Mutations in a minibinder designed against Blautia thioredoxin

The target was thioredoxin from Blautia, a member of a family of small redox proteins that exchange disulfides through a pair of cysteines. The site comprised the surface around that pair, together with neighbouring loops and a helix.

Target sequence: MAERLNSETFKEKAFQPGKLTLIDFYSDSCVPCKRMVPVFAKLEEKYGDQIYIGKINVAYEQNLVEEYKVMSAPTLIFLKDGKQIERLTGAKKAAELEEIIDKNI

Starting binder, 74 residues: GKKIRRAIVEFELNGKKYRRRVTFTDDYKAIHSEDYDGDVSVNPMILFKNKPVLLVQKGYTEYMVKPKKIELLN

Computed backbone of the complex, before any changes:
């Protein structure tokens, strides 16, 4: 289950050394964002502790939204060692995300 | 207290201009499009850095869109 982050917990959780992190920028009204819930559950089951999945509410964490230049939801950003390695917009299926994960774990 | 407002909002998304009738509370937190659907839906807006920002759904994406104009009708 993707953990909701704020600015402090984002710094703590999204930059674990050597760990692939997926950050989901979402809003409460975003219907396509709800499609990601079962996708993230599948990814967590498949990859376990090889990945970390967190989420950022665009209405509440506006400094992070500006920092990552997020202009739509869902925006999915893969991070590793503090660097953005992939960025996707719009709801995605598990297979699309699995391809990226497999290349980076 | 929240008052109910009606407005025409104008915005652009992907090079296309839109006008939609909306009903919202005067704090901009609750908004509903009153026009029948085209290719976009106007979801509740947010205050982003104290400015109104529309949340506009098209397909599998919700876009954060600055309104070009908000014309109150009441």
């Amino acid at each position: 289950m993707a953990e909701r982050l704020n600015s402090e917990t984002f710094k703590e959780k999204a930059f674990q050394p050597g760990k692939l992190t997926l950050i989901d920028f979402y809003s409460d009204s975003c219907v396509p964002c709800k499609r990601m819930v079962p996708v993230f559950a599948k990814l967590e089951e498949k990859y376990g502790d090889q990945i970390y999945i967190g989420k950022i509410n665009v209405a509440y964490e506006q400094n992070l939204v500006e920092e990552y230049k997020v202009m739509s939801a869902p925006t999915l950003i893969f991070l590793k060692d503090g660097k953005q390695i992939e960025r996707l917009t719009g709801a995605k299926k598990a297979a699309e995300l699995e391809e990226i994960i497999d290349k980076n774990i | 207290g929240k008052k109910i407002r009606r407005a025409i909002v104008e915005f652009e998304l992907n090079g296309k201009k839109y006008r939609r009738r909306v009903t919202f509370t005067d704090d901009y937190k609750a908004i509903h499009s009153e026009d029948y659907d085209g290719d976009v839906s106007v979801n509740p807006m947010i205050l982003f850095k104290n400015k109104p920002v529309l949340l506009v759904q098209k397909g599998y994406t919700e876009y954060m869109v600055k309104p070009k104009k908000i014309e109150l009708l009441n």

All structures and binding effects described here were computed, and none was measured.

In the starting model, the binder's sixth strand ran alongside a target loop, with backbone hydrogen bonds from Glu62 to target Ala73 and from Met64 to target Met71. Binder residues 46 to 49, at the end of the fourth strand and just beyond, lay against the target between Ala59 and Glu66. Each round applied mutations to the working design, the best binder up to that point. Mutated positions always belong to the binder.

In round 1, Phe48→Lys/Tyr60→Gln was predicted to come out far behind the working design. Phe48, on the fourth strand, had covered target Gln62, Val65 and Glu66, whereas lysine touched only Gln62, and the adjacent Lys49 lost its hydrogen bonds to target Gln62 and Asn63. At loop position 60, glutamine replaced packing on target Arg35 with a hydrogen bond. Small packing gains elsewhere did not compensate. Losing the ring was a plausible cause, although the mutations were not separated here.

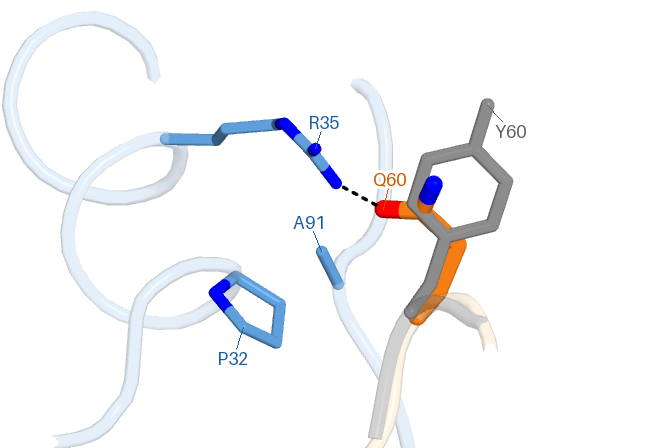
Tyr60→Gln near target Pro32, Arg35 and Ala91, with the old side chain in gray, the new one in orange and target residues in blue. Each close-up shows one of several predicted models, with close polar atoms joined by dashes; the text goes by what most predictions agree on, which may be fewer bonds.

In round 2, Glu62→Phe appeared highly unfavorable to predicted binding. The glutamate had hydrogen bonded to target Ser27 and Ser29 and rested against Cys30. With phenylalanine, the binder could not be placed reliably on the target. A carboxylate accepts hydrogen bonds from serine hydroxyls, which a bulky nonpolar ring cannot do in its place.

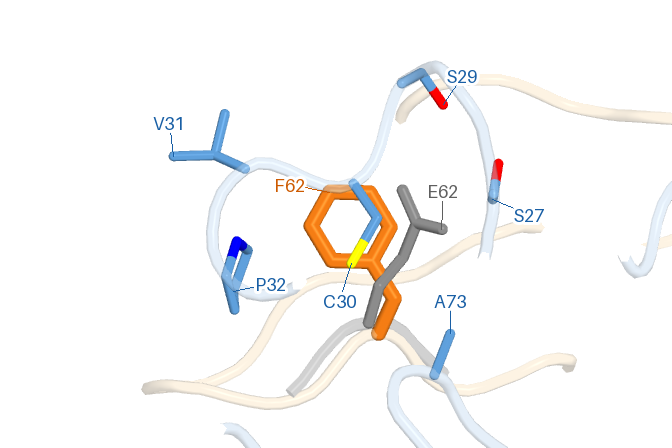
Glu62→Phe among target Ser27, Ser29, Cys30 and Ala73.

Round 3 introduced Thr61→Val/Glu62→Phe, and computed binding fell sharply. Thr61, also on the sixth strand, had only grazed target Pro32, Ser72, Ala73 and Gly90. The binding mode was again uncertain. Since Phe62 had done this alone, valine evidently offered no rescue, and its own effect remained unknown.

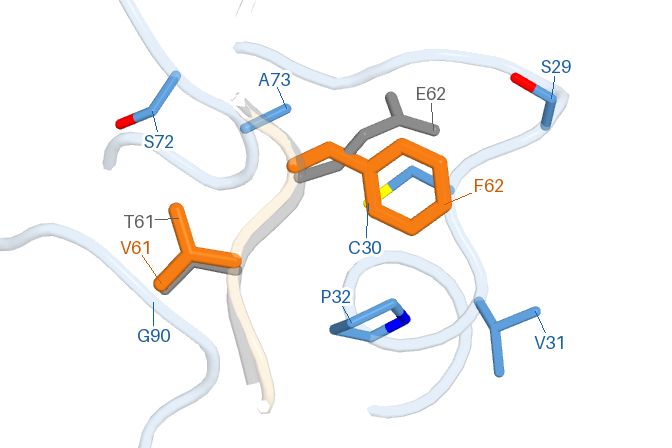
Thr61→Val/Glu62→Phe beside target Ser29, Cys30, Pro32 and Ser72.

Were it tested, the round 4 variant, Glu62→Lys/Met64→Ser, would be expected to trail the working design by a wide margin. No dependable complex emerged. Lysine reversed the charge facing the target serines, while serine removed the long hydrophobic side chain that had lain on target Val58, Val65 and Met71. Either change could have been damaging.

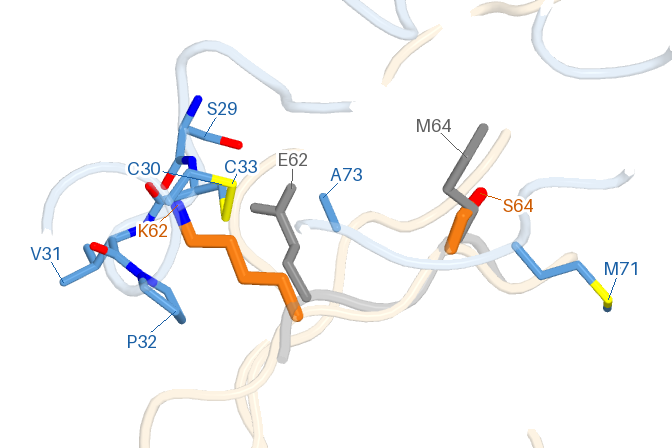
Glu62→Lys/Met64→Ser, overlaid on the earlier design's pose, near target Ser29, Cys30, Met71 and Ala73.

In round 5, Thr61→Ser seemed favorable to modelled binding and was carried forward. Serine made the same light contacts as threonine and also brushed target Thr89. Elsewhere, Asn43 gained a hydrogen bond to the backbone of target Ser29, Gln57 packed against target Val31, and Tyr60 against target Ala91. Removing the branching methyl group may have let the strand settle more closely.

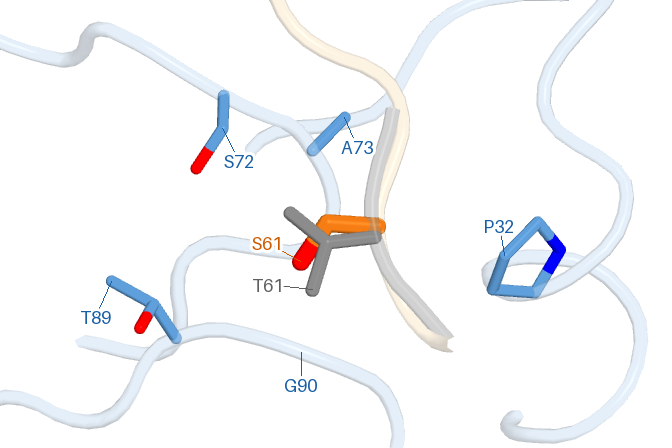
Thr61→Ser near target Pro32, Ser72, Ala73, Thr89 and Gly90.

Round 6 brought Ser41→Thr/Tyr60→Asp; predicted binding rose, and both mutations entered the working design. Position 41, on the fourth strand, had no persistent target contact with either residue. Asp60 kept the backbone hydrogen bond to target Ala91, exchanged packing on that residue for packing on Gly90, and formed a salt bridge with target Arg35. Charge pairing was the likelier source of the gain, though neither mutation was examined alone.

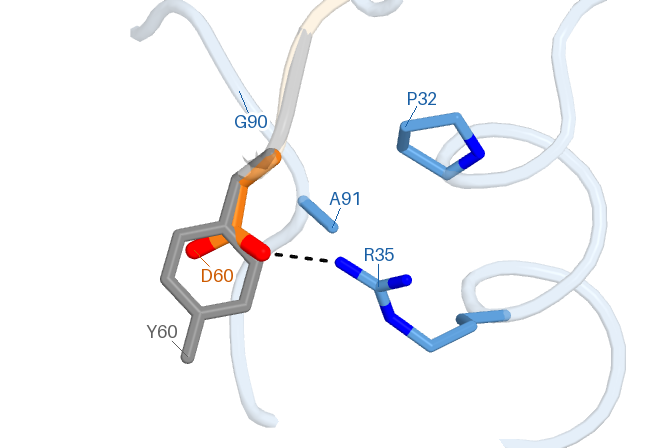
Tyr60→Asp with target Pro32, Arg35, Gly90 and Ala91.

Glu10→Phe, in round 7, was expected to finish about level with the working design and was not kept. Neither side chain at this first-strand position engaged the target consistently, which probably explained why so large a chemical change mattered so little.

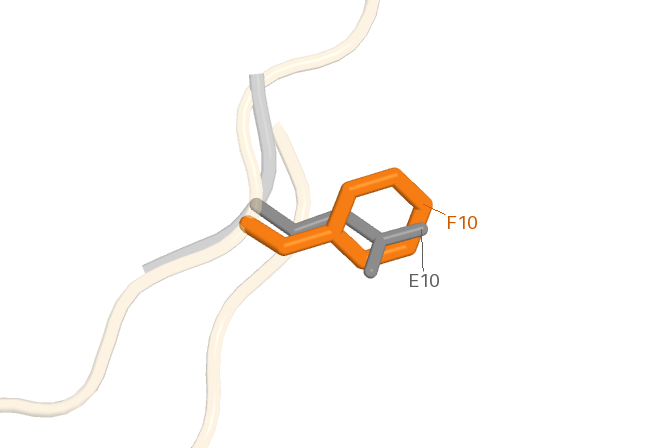
Glu10→Phe, with no target residue close enough to be drawn.

In round 8, Asp60→Tyr/Ser61→Arg looked unfavorable to computed binding. Tyrosine packed on target Arg35 and Ala91 but gave up the salt bridge. Arginine lay more firmly against target Ser72, Thr89 and Gly90 than serine had, so added packing did not ensure a better design. The result was consistent with a preference for an acid at 60, a small residue at 61, or both.

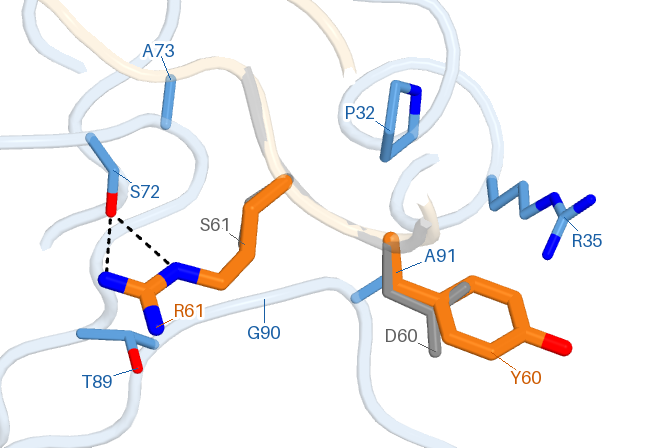
Asp60→Tyr/Ser61→Arg near target Arg35, Ser72, Thr89, Gly90 and Ala91.

With Pro44→Gly/Tyr63→Phe in round 9, modelled binding went up, and the pair was adopted. Pro44, on the fourth strand, had only skimmed target Ser29; glycine made no lasting contact, and Asn43 stopped packing on that serine while retaining its hydrogen bond. On the sixth strand, Phe63 rested on target Ser72 just as tyrosine had. The contacts did not explain the improvement.

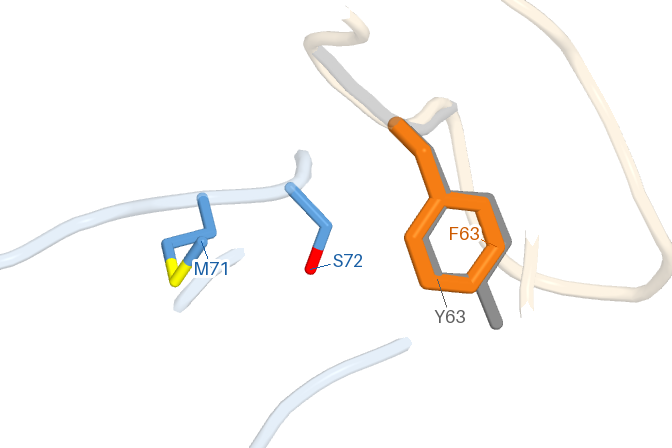
Tyr63→Phe beside target Met71 and Ser72.

Round 10 examined Phe48→Lys alone, which was predicted to fall behind the working design. As in round 1, contact with target Val65 and Glu66 disappeared, and Lys49 lost its hydrogen bonds to target Gln62 and Asn63. This time the loss could be assigned to position 48. The ring apparently both covered the target helix and held its neighbour in place, and lysine did not substitute despite the nearby acidic Glu66.

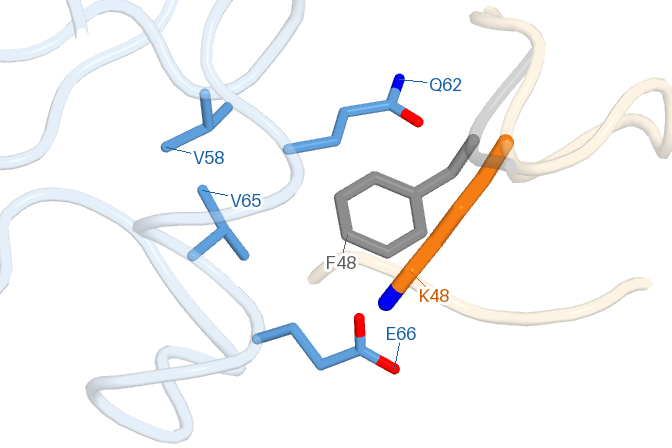
Phe48→Lys against target Val58, Gln62, Val65 and Glu66.

In round 11, Glu62→His appeared very detrimental to predicted binding, leaving the binder without a well-defined position. Histidine can form hydrogen bonds, but it is shorter, ring-shaped and not negatively charged. Polarity alone therefore seemed insufficient to replace the glutamate at target Ser27 and Ser29.

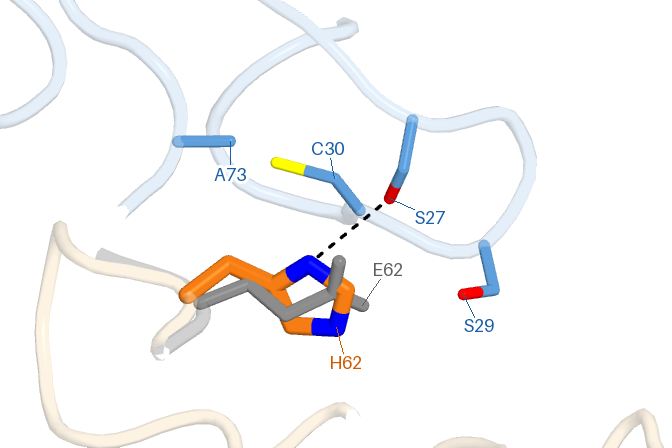
Glu62→His among target Ser27, Ser29, Cys30 and Ala73.

Round 12 introduced Asn43→His/Phe63→Tyr, and computed binding declined. On the fourth strand, histidine lost the hydrogen bond from Asn43 to the backbone of target Ser29 and made only glancing contact with Ser29 and Val31. Gln57 also came away from target Val31, while Tyr63 still packed on target Ser72. The missing hydrogen bond offered one explanation, but the restored tyrosine hydroxyl may have contributed.

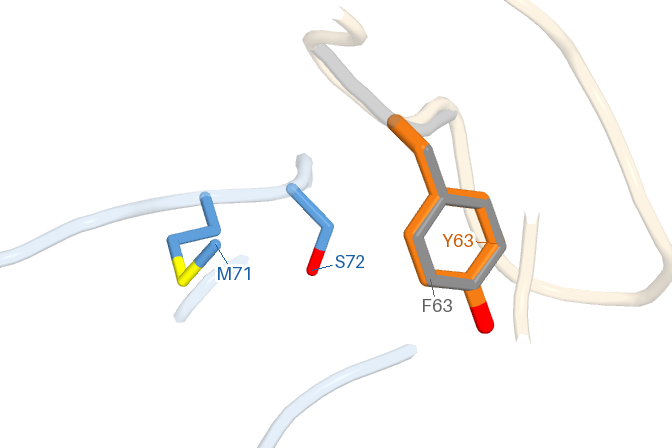
Phe63→Tyr beside target Met71 and Ser72.

If tested, Leu47→His/Glu62→Ile from round 13 would be expected to rank far below the working design. His47, on the fourth strand, preserved the backbone hydrogen bond to target Gln62. Ile62 kept the backbone pairing with target Ala73 and packed on Cys30, Pro32 and Ala73, but the hydrogen bonds to both target serines were gone, as was the contact of Gln57 with target Val31. Together with the earlier rounds, this suggested that hydrophobic packing could not stand in for the carboxylate.

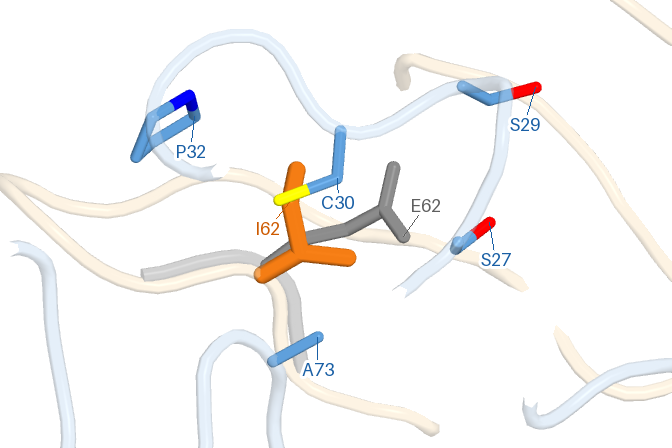
Glu62→Ile among target Ser27, Ser29, Cys30, Pro32 and Ala73.

In round 14, Asn43→Tyr/Leu55→Tyr seemed strongly unfavorable to modelled binding. Tyr43 traded the hydrogen bond to target Ser29 for packing on Val31. On the fifth strand, Leu55 had been at the fringe of target Ser27 and Ser29, and its replacement pressed against Ser27 and Val58. The large rings may have crowded the serines that Glu62 engaged, though their separate effects were unresolved.

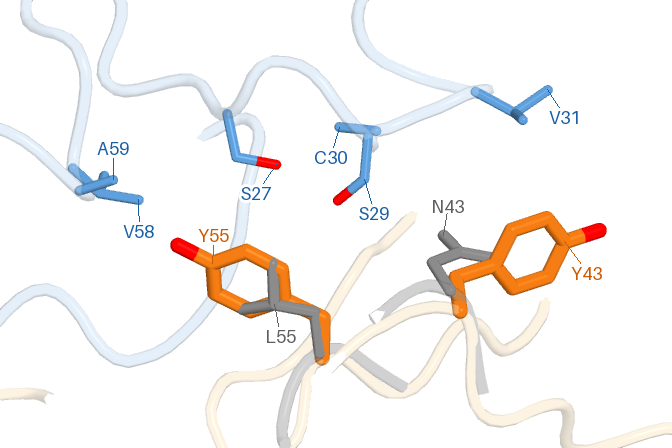
Asn43→Tyr/Leu55→Tyr around target Ser27, Ser29, Val31 and Val58.

With Asn14→Leu/Ser33→His in round 15, predicted binding stayed roughly where it was, and the working design was retained. These positions, in a loop and on the third strand respectively, had no stable contact with the target before or after mutation.

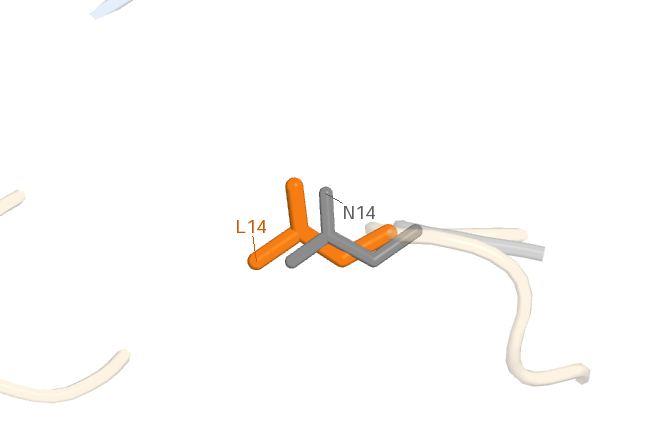
Asn14→Leu, with no target residue near enough to be shown.

In round 16, Ile46→Val/Phe48→Gln was computed to come out far behind the working design. Val46 still packed on target Ala59, as isoleucine had. Gln48, like lysine before it, reached only target Gln62, and Lys49 lost its packing on target Gln62 and Glu66 and its hydrogen bond to Asn63. The recurring pattern pointed to the missing ring, although a cost from the shorter valine could not be excluded.

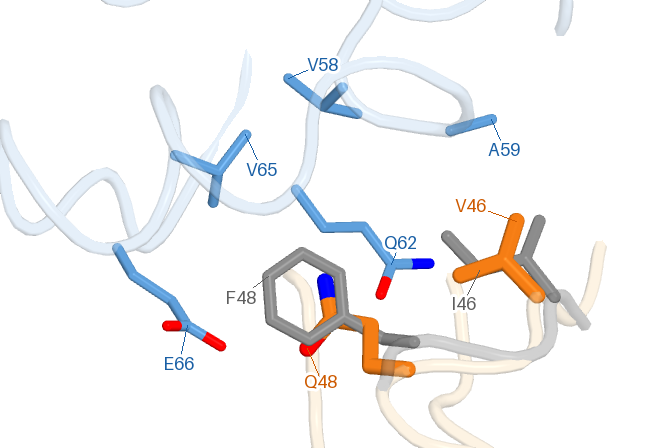
Ile46→Val/Phe48→Gln against target Ala59, Gln62, Val65 and Glu66.

The best design overall was that of round 9, carrying Ser41→Thr/Pro44→Gly/Tyr60→Asp/Thr61→Ser/Tyr63→Phe. It was predicted to bind far better than the starting binder, and its interface was modelled with confidence.

Final sequence: GKKIRRAIVEFELNGKKYRRRVTFTDDYKAIHSEDYDGDVTVNGMILFKNKPVLLVQKGDSEFMVKPKKIELLN

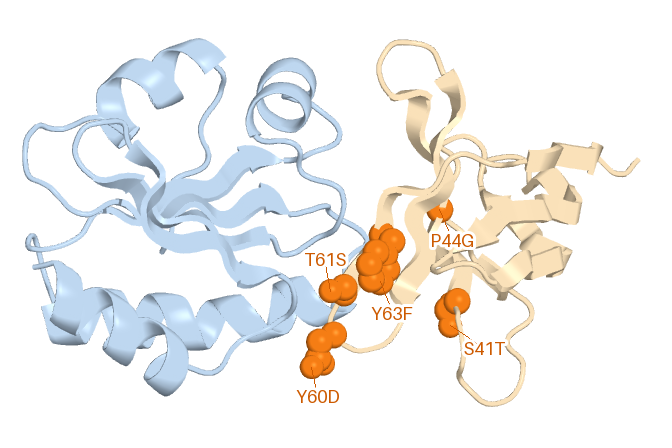
The final complex, with the target in pale blue, the binder in pale orange and side chains that differ from the start as orange spheres.

Taken together, the predictions favored a binder strand paired with the target backbone at Met71 and Ala73, presenting glutamate at position 62 to target Ser27 and Ser29. Every variant lacking this glutamate fared far worse. They also favored phenylalanine at 48, covering target Gln62, Val65 and Glu66, beside Lys49 with its salt bridge to target Glu66. Serine was preferred to threonine at 61. Support from paired mutations was less direct for aspartate at 60 facing target Arg35, asparagine at 43 bonding to the target Ser29 backbone, glycine at 44, phenylalanine at 63, and the hydrophobic Ile46 and Met64 on target Ala59 and Met71, respectively.

The predictions argued against replacing Glu62 or putting lysine or glutamine at 48 and, more tentatively, against bulky residues at 43, 55 and 61. Mutations away from the interface, at 10, 14 and 33, offered no computed benefit.